User: I want to know what makes an antibody bind this target better, one mutation at a time. The target is the divalent cation tolerance protein from Polynucleobacter, possibly a single domain of it.
Target sequence: MDSIYLLITTVASAEEAKNLAQKTVENGLAACAQVQATCHSVYKWQGKLESATEYPIHFKTNESKKCALFQFIKEQHSYDVPEIISLKLDDVDPMYATWLNAQLATK
Starting antibody Fv, heavy then light chain: VH: EVQLVQSGAEVKKPGESLRISCKGSGYTFTNRNIEWVRQMPGKGLEWMGDIFPGVSFTNYSPSFQGHVTISADKSISTAYLQWSSLKASDTAMYYCARRSTTARRSFAYWGQGTLVTVSS VL: DIVMTQTPLSLPVTPGEPASISCKSSQSLLLSARNTNDLTWYLQKPGQSPQLLIYWASKRFSGVPDRFSGSGSGTDFTLKISRVEAEDVGVYYCQNSYEPPFTFGQGTKLEIK

Backbone model:
């Protein structure tokens, strides 16, 4: 069974989030992409404490597509230093894993 | 060193097909968009669209959607711009470009251009 | 689509004198989450491909002389050349780098008088 990953990015608008979620699934890079509710992000940027409203996106993918998905998100992203992180999933329901891998097995 | 090398100048008649090319080297071709830019004689620059070659994902400017086809062959690190039926108004210089690593969505690397002339 | 409007379209200058080019966008190019103004300037010298000059409205690209400076925010942007040299002749373009389609201004042709 191919390892399954959760990738997370954040974007600045609902339109960008929806578009990125749709394009990653349509191009066989993610089996599922879920646009989350907005978050209030707090961070230091260029020496100042900043805050922003952002749109998190959760992608489910597998080992064979993970690197391509990462590079696609990075290239299409509007941010100069985007959050793009991945988590390897310890446990995945076998029927969900089967479905996910079937979605990503196409060219 | 990142390089984009385009195919040579073309002289065509209206109604003919044409495919011009842009070969990228010095970077991982599949991980970066290739942008296409038109410059009509004596006119400014126009963004036509781009491709992410890793999955052949294309974006088109609305002005060019349905008028050209952007594609890539990742096995030879080459992007293409293609017309099925050329018009005299397609006479222009065509550039390919690649985005900066630092200044995202700014075009830091440019091909030398391909002049396409369409005349009866 | 974001419309980019440059003024002037033709700019004759005397060598050694300053030059200023205005670019206005039909909507804000400020990406608030990163506080960047996603506006890019290019120079196309005669017979050459465009070259990147300024990104994020005000940052000089590598190798660009410090006589070039960019400023502005939101919808109003300016490119300045403090002392024009003969090698600065060509057409200057601003570009929307905020969102596709990545539209360009009409260009400003800078010429030596």
């Amino acid at each position: 069974m191919d390892s399954i990953y959760l990738l997370i990015t954040t974007v600045a608008s609902a339109e960008e989030a929806k578009n990125l979620a749709q394009k990653t699934v349509e191009n066989g890079l993610a089996a599922c992409a879920q646009v989350q509710a907005t978050c209030h992000s707090v961070y230091k940027w260029q020496g100042k404490l900043e805050s922003a409203t952002e749109y998190p996106i959760h992608f489910k993918t597998n080992e064979s597509k993970k690197c391509a998905l990462f590079q696609f998100i990075k290239e299409q992203h509007s941010y100069d230093v985007p959050e793009i992180i991945s988590l390897k999933l310890d446990d995945v329901d076998p029927m969900y894993a089967t479905w996910l891998n079937a979605q990503l097995a196409t060219k | 060193e990142v390089q984009l090398v385009q195919s040579g100048a073309e002289v065509k008649k209206p109604g003919e097909s044409l495919r011009i090319s842009c070969k990228g080297s010095g970077y991982t071709f599949t991980n970066r968009n290739i942008e296409w830019v038109r410059q009509m004689p004596g006119k400014g620059l126009e963004w036509m669209g781009d491709i992410f070659p890793g999955v052949s994902f294309t974006n088109y400017s609305p002005s060019f959607q349905g008028h050209v086809t952007i594609s890539a062959d990742k096995s030879i690190s080459t992007a293409y711009l293609q017309w099925s039926s050329l018009k005299a108004s397609d006479t222009a210089m065509y550039y390919c470009a690649r985005r900066s690593t630092t200044a995202r969505r700014s075009f830091a690397y440019w091909g030398q251009g391909t002049l396409v002339t369409v005349s009866s | 689509d974001i419309v980019m409007t440059q003024t002037p379209l033709s700019l004759p200058v005397t060598p050694g004198e300053p030059a200023s080019i205005s670019c206005k966008s039909s909507q804000s190019l400020l990406l608030s989450a990163r506080n960047t103004n996603d506006l890019t300037w290019y120079l196309q010298k005669p017979g050459q491909s465009p070259q990147l000059l300024i990104y994020w409205a005000s940052k000089r690209f590598s190798g660009v002389p410090d006589r070039f400076s960019g400023s502005g925010s939101g919808t109003d942007f300016t490119l300045k050349i403090s002392r024009v040299e003969a090698e600065d002749v060509g057409v200057y373009y601003c570009q929307n780098s905020y969102e596709p389609p990545f539209t360009f201004g009409q260009g400003t042709k800078l010429e030596i008088k």
How does the starting design sit?

Advisor: I'll mark antibody residues H: or L:, numbered straight along each chain; residues without a prefix are the target's. Every structure and every verdict here is computed from a modelled interface, not measured, so real binding remains unknown.

In the model, the heavy chain covers the helices. H:N31, H:R32 and H:N33 (CDR-H1) sit over Q71, E75 and Q76. H:F52, H:V55 and H:F57 (CDR-H2) lie against F72, N27, L29 and K23. From CDR-H3, H:R99, H:R104 and H:R105 reach backbone from K74 to Y79. The light chain takes the neighboring strands and loop: L:L31 and L:A33 touch Y79, L:R34 forms salt bridges with E54 and D80, and L:W56 rests on D80. This is the first reference.

User: True or false: H:A103S, in CDR-H3, strengthens predicted binding to the target.

Advisor: False; predicted binding is essentially unchanged, and the reference stays. Neither alanine nor serine has a steady target contact here, so the small added hydroxyl probably has nothing to work on.

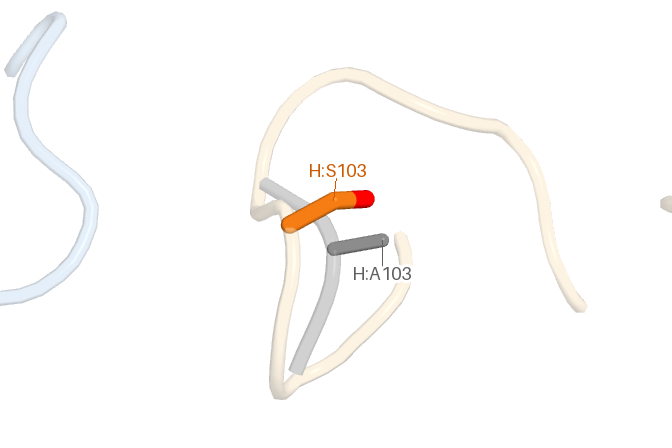
H:A103S, old side chain gray and new one orange, with no target residue (blue in these close-ups) near enough to be drawn. Each close-up shows one of several predicted models, with close polar atoms joined by dashes; some don't hold up in repeat predictions, and the text doesn't count them.

User: Tighter or looser predicted binding after L:L31R, in CDR-L1?

Advisor: Neither, really; the two are predicted to be about equal, and the reference stays. L:L31 lies against S78 and Y79. L:R31 keeps both contacts and adds hydrogen bonds to S78, through its side chain and its backbone. Those extra bonds bring no predicted gain, and the contacts don't show why.

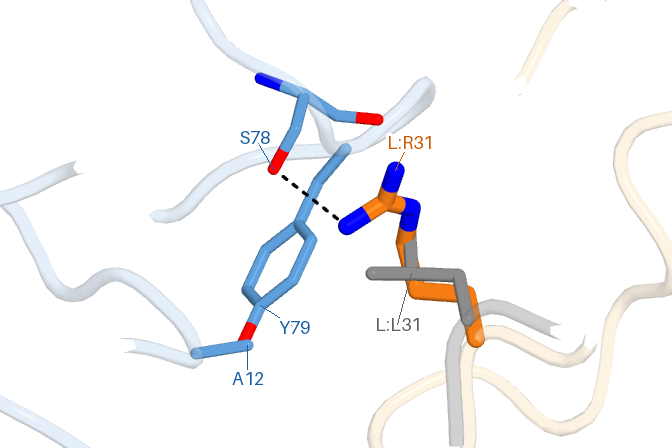
L:L31R beside target residues A12, S78 and Y79.

User: Would the L:R34G variant, also in CDR-L1, outcompete the reference for the target?

Advisor: No, it would plausibly lose; predicted binding is weaker, and the reference stays. L:R34 packs on W45 and Y79, forms salt bridges with E54 and D80, and hydrogen-bonds the backbone of V81. Glycine keeps only its own backbone hydrogen bond to W45, and neighboring L:A33 loses its one to Y43. The likely reason is the loss of a positive side chain between two acids.

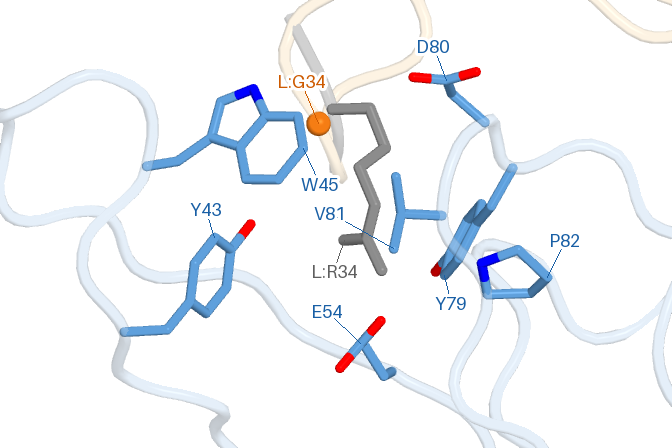
L:R34G with target residues Y43, W45, E54, Y79, D80, V81 and P82.

User: True or false: H:N31Y, in CDR-H1, strengthens predicted binding.

Advisor: False; predicted binding is essentially unchanged, and the reference stays. H:N31 rests on Q71, and the larger tyrosine touches C67 as well. The extra contact appears to be worth little.

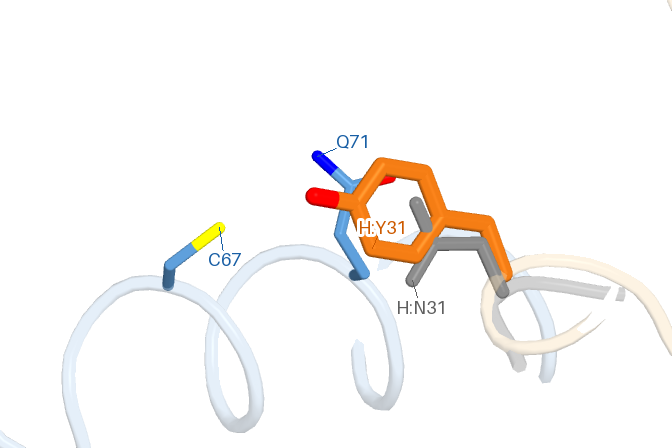
H:N31Y with target residues C67 and Q71.

User: Tighter or looser predicted binding after H:R104D, in CDR-H3?

Advisor: Looser, and by a large margin in the prediction; the reference stays. The H:R104 side chain hydrogen-bonds the backbone of K74, E75 and Y79 and packs on K74 and D80. Aspartate is left with only a marginal touch on D80. It is shorter and negatively charged, so it probably loses the arginine's reach and meets an acid of like charge.

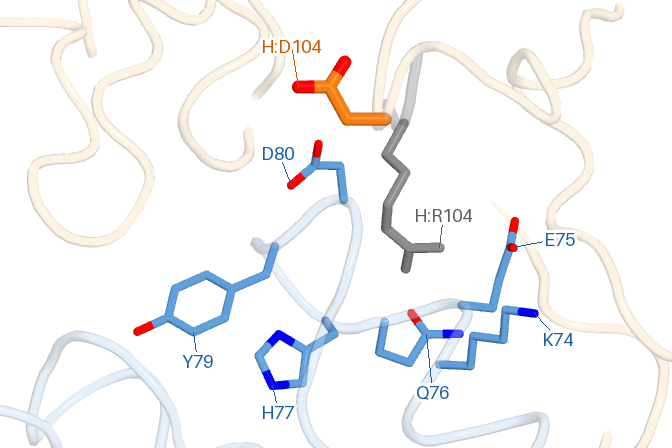
H:R104D with target residues K74, E75, Q76, H77, Y79 and D80.

User: Would the H:N33I variant, in CDR-H1, outcompete the reference?

Advisor: No, it would plausibly lose, and the predicted drop is large; the reference stays. H:N33 packs on E75, bonds to it through its backbone, and hydrogen-bonds Q76. Isoleucine keeps the E75 contacts but loses the bond to Q76, probably because its side chain is nonpolar. H:R32 also stops packing on E75, and H:F57 on Q76.

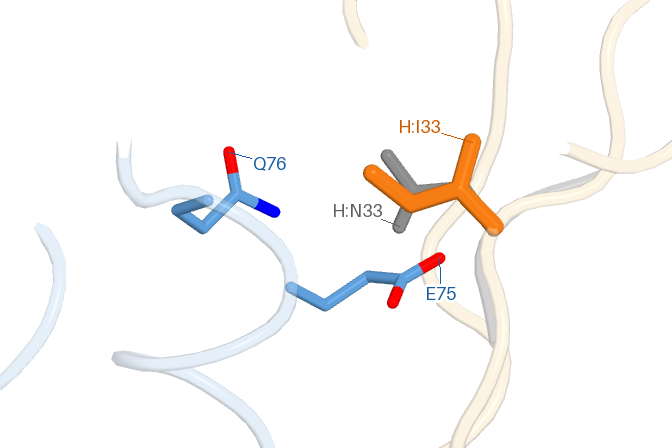
H:N33I with target residues E75 and Q76.

User: True or false: L:R34Y strengthens predicted binding. It returns to the position where glycine was tried.

Advisor: False; predicted binding gets weaker, and the reference stays. Tyrosine still packs on W45 and Y79 and still bonds to the V81 backbone, while H:R104 and L:W56 each gain a hydrogen bond to D80. But both salt bridges, to E54 and D80, are gone, as they were with glycine. That shared loss of charge pairing is the likeliest cause.

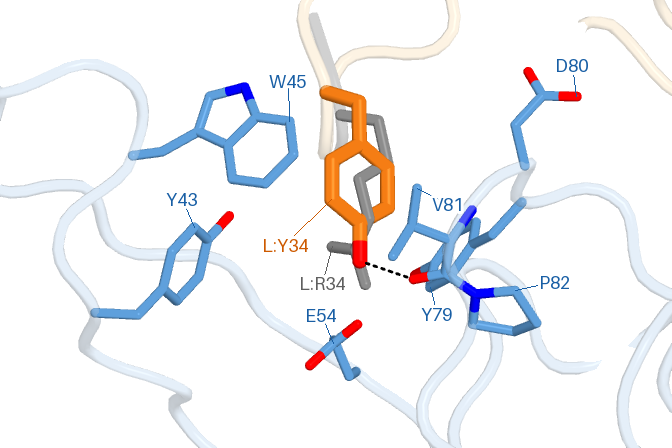
L:R34Y with target residues Y43, W45, E54, Y79, D80, V81 and P82.

User: Tighter or looser predicted binding after L:A33E, in CDR-L1?

Advisor: Neither, really; the prediction puts them level, and the reference stays. L:A33 bonds to Y43 through its backbone and packs on Y79. Glutamate keeps both contacts and adds A12 and A52. Those are small nonpolar residues, which offer a charged group little, so the added contact may count for little.

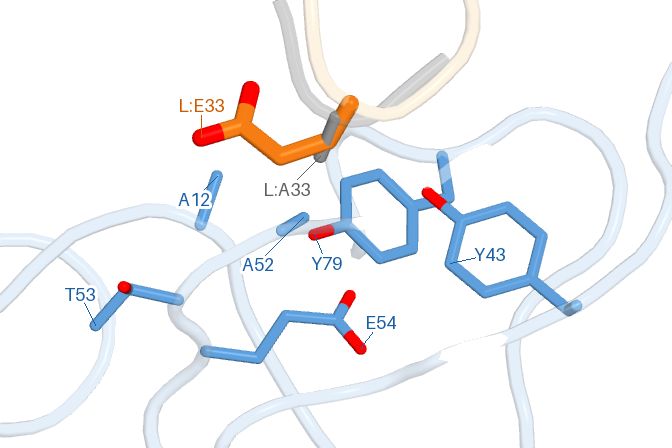
L:A33E with target residues A12, Y43, A52, T53, E54 and Y79.

User: Would the H:N33T variant outcompete the reference? Threonine is at least polar, unlike isoleucine.

Advisor: No, it would plausibly lose, again by a large predicted margin; the reference stays. H:T33 keeps the backbone bond and packing at E75 and even adds a side-chain hydrogen bond there. It still loses the bond to Q76, and H:R32 no longer packs on E75. Polarity alone seems insufficient; the shorter side chain may not serve Q76.

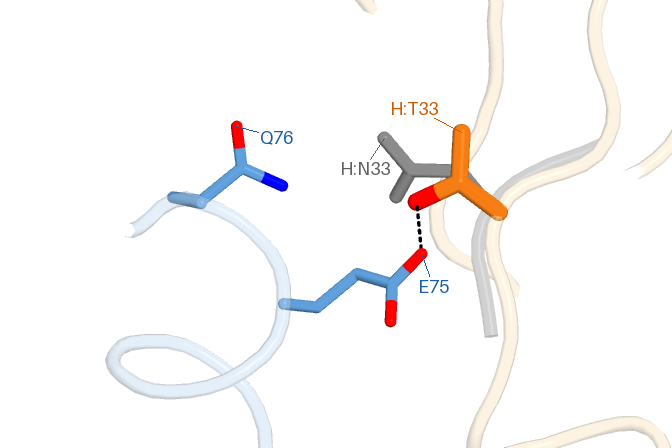
H:N33T with target residues E75 and Q76.

User: True or false: H:S100N, in CDR-H3, strengthens predicted binding.

Advisor: True; predicted binding improves, and this mutant becomes the reference. Neither serine nor asparagine has a steady target contact. The only recorded shift is at H:R104, which gains a side-chain hydrogen bond to the D80 backbone and stops packing on D80. That is a modest change, so the reason for the gain stays unclear.

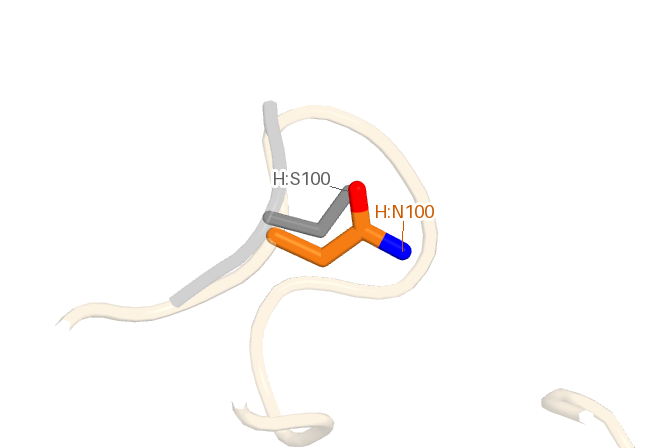
H:S100N, with no target residue close enough to be drawn.

User: Tighter or looser predicted binding after H:N33L, now on the H:S100N background?

Advisor: Looser, with a large predicted loss; H:S100N remains the reference. Leucine keeps the backbone bond and packing at E75, and the only recorded change is the missing hydrogen bond to Q76. Isoleucine and threonine lose that same bond, which makes it the likely common cause.

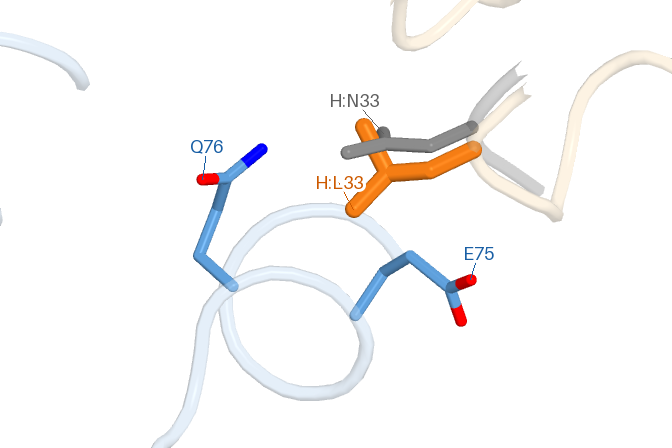
H:N33L with target residues E75 and Q76.

User: Would the H:F52M variant, in CDR-H2, outcompete the reference?

Advisor: No, it would plausibly lose, and by a lot in the prediction; the reference stays. H:F52 packs on Q71, F72 and E75, and methionine keeps only the last two. Nearby, H:N31 loses Q71, H:R32 stops packing on E75, and H:N33 loses its bond to Q76, while H:R104 gains a backbone bond to D80. The broad aromatic ring probably fills this spot better than a slim, flexible chain.

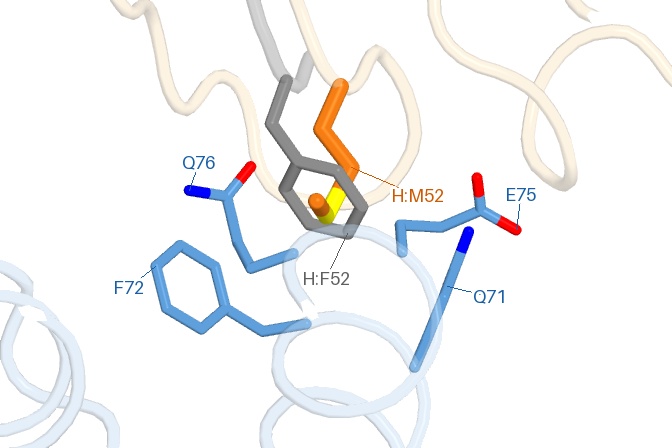
H:F52M with target residues Q71, F72, E75 and Q76.

User: True or false: L:D38K, in CDR-L1, strengthens predicted binding.

Advisor: True; predicted binding improves, and the reference now carries H:S100N + L:D38K. L:D38 has no steady target contact. L:K38 forms a salt bridge with D80 and a side-chain hydrogen bond to the S78 backbone. H:R104 also rearranges, trading several backbone bonds for a salt bridge with E75. Swapping a negative charge for a positive one near D80 is the likely benefit.

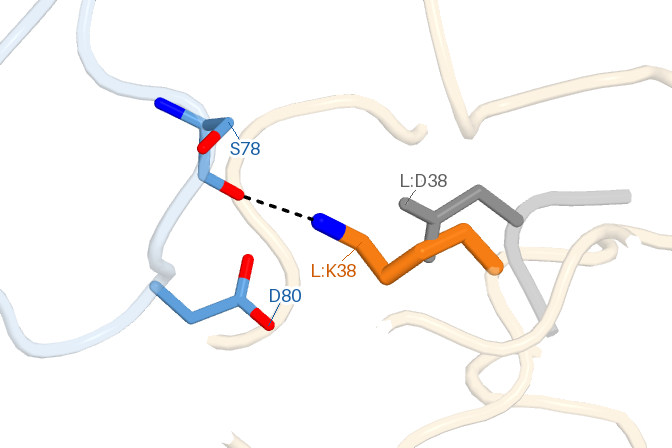
L:D38K with target residues S78 and D80.

User: Tighter or looser predicted binding after H:F57D, in CDR-H2?

Advisor: Tighter, according to the prediction; the reference becomes H:S100N + L:D38K + H:F57D. H:F57 packs on K23, N27, F72 and Q76. Aspartate gives up Q76 but gains a salt bridge with K23 and a hydrogen bond to N27. Its neighbors H:T58 and H:N59 also bond to K23, while H:R104 stops packing on D80. An acid facing a lysine probably outweighs the lost aromatic surface.

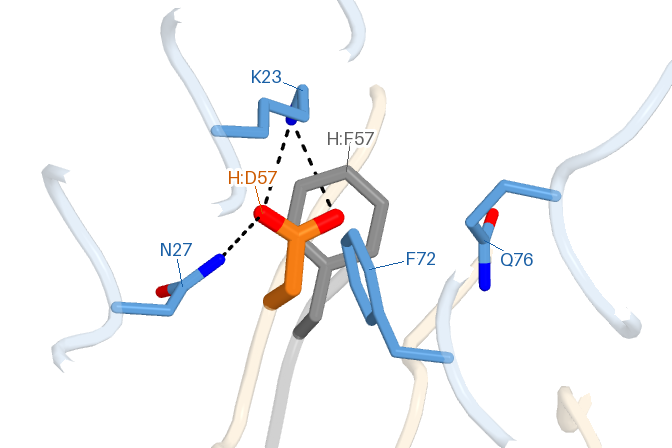
H:F57D with target residues K23, N27, F72 and Q76.

User: Would the L:N35H variant, in CDR-L1, outcompete the reference?

Advisor: Plausibly not; they look evenly matched in the prediction, and the reference stays. L:N35 has no steady target contact, and histidine only grazes E50. Around it, L:R34 gains contacts with Y43, L:A33 loses its backbone bond there, and H:R104 packs on D80 again. These small shifts may simply offset one another.

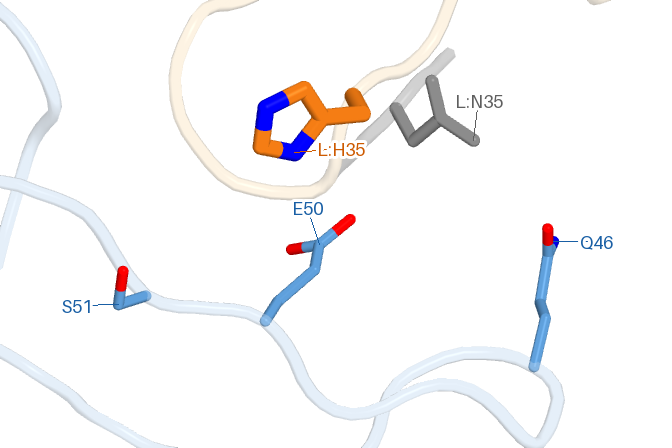
L:N35H with target residues Q46, E50 and S51.

User: So which design ends up best?

Advisor: The one carrying H:S100N + L:D38K + H:F57D, predicted to bind far more strongly than the starting design.
Final antibody Fv, heavy then light chain: VH: EVQLVQSGAEVKKPGESLRISCKGSGYTFTNRNIEWVRQMPGKGLEWMGDIFPGVSDTNYSPSFQGHVTISADKSISTAYLQWSSLKASDTAMYYCARRNTTARRSFAYWGQGTLVTVSS VL: DIVMTQTPLSLPVTPGEPASISCKSSQSLLLSARNTNKLTWYLQKPGQSPQLLIYWASKRFSGVPDRFSGSGSGTDFTLKISRVEAEDVGVYYCQNSYEPPFTFGQGTKLEIK

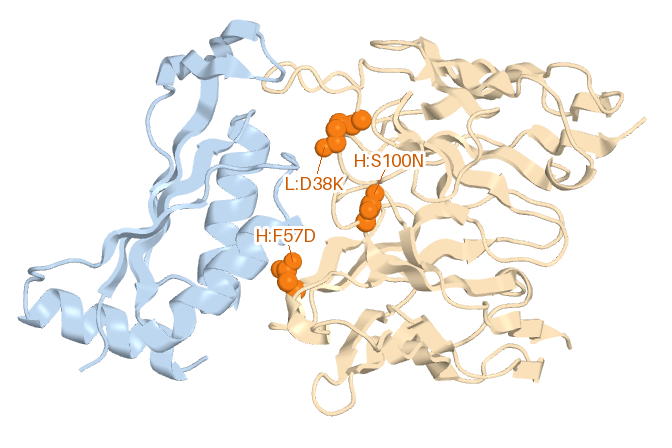
The whole final complex, target pale blue and antibody pale orange, with the side chains that differ from the start as orange spheres.

User: What does this target want from a binder?

Advisor: The predictions favor matching its charges while leaving the central helix contacts alone. At H:33, they favor asparagine, which bonds to Q76; isoleucine, threonine and leucine all lose that bond and fare far worse. At H:52, they favor phenylalanine's aromatic ring against Q71, F72 and E75 over methionine.

Charge matters around the edges. Arginine is favored at H:104, near E75 and D80, where aspartate does badly. It is also favored at L:34, where glycine and tyrosine both lose the salt bridges to E54 and D80. Lysine at L:38 suits D80, and aspartate at H:57 suits K23, though each also came with shifts in neighboring contacts.

H:31, L:31, L:33, H:103 and L:35 tolerated the single change tried at each, so extra contacts there promise little. H:S100N helps in the prediction without a clear reason, so I'd draw no rule from it. Above all, the predictions advise against removing the bond to Q76, or putting an acid at H:104 beside the target's own acids.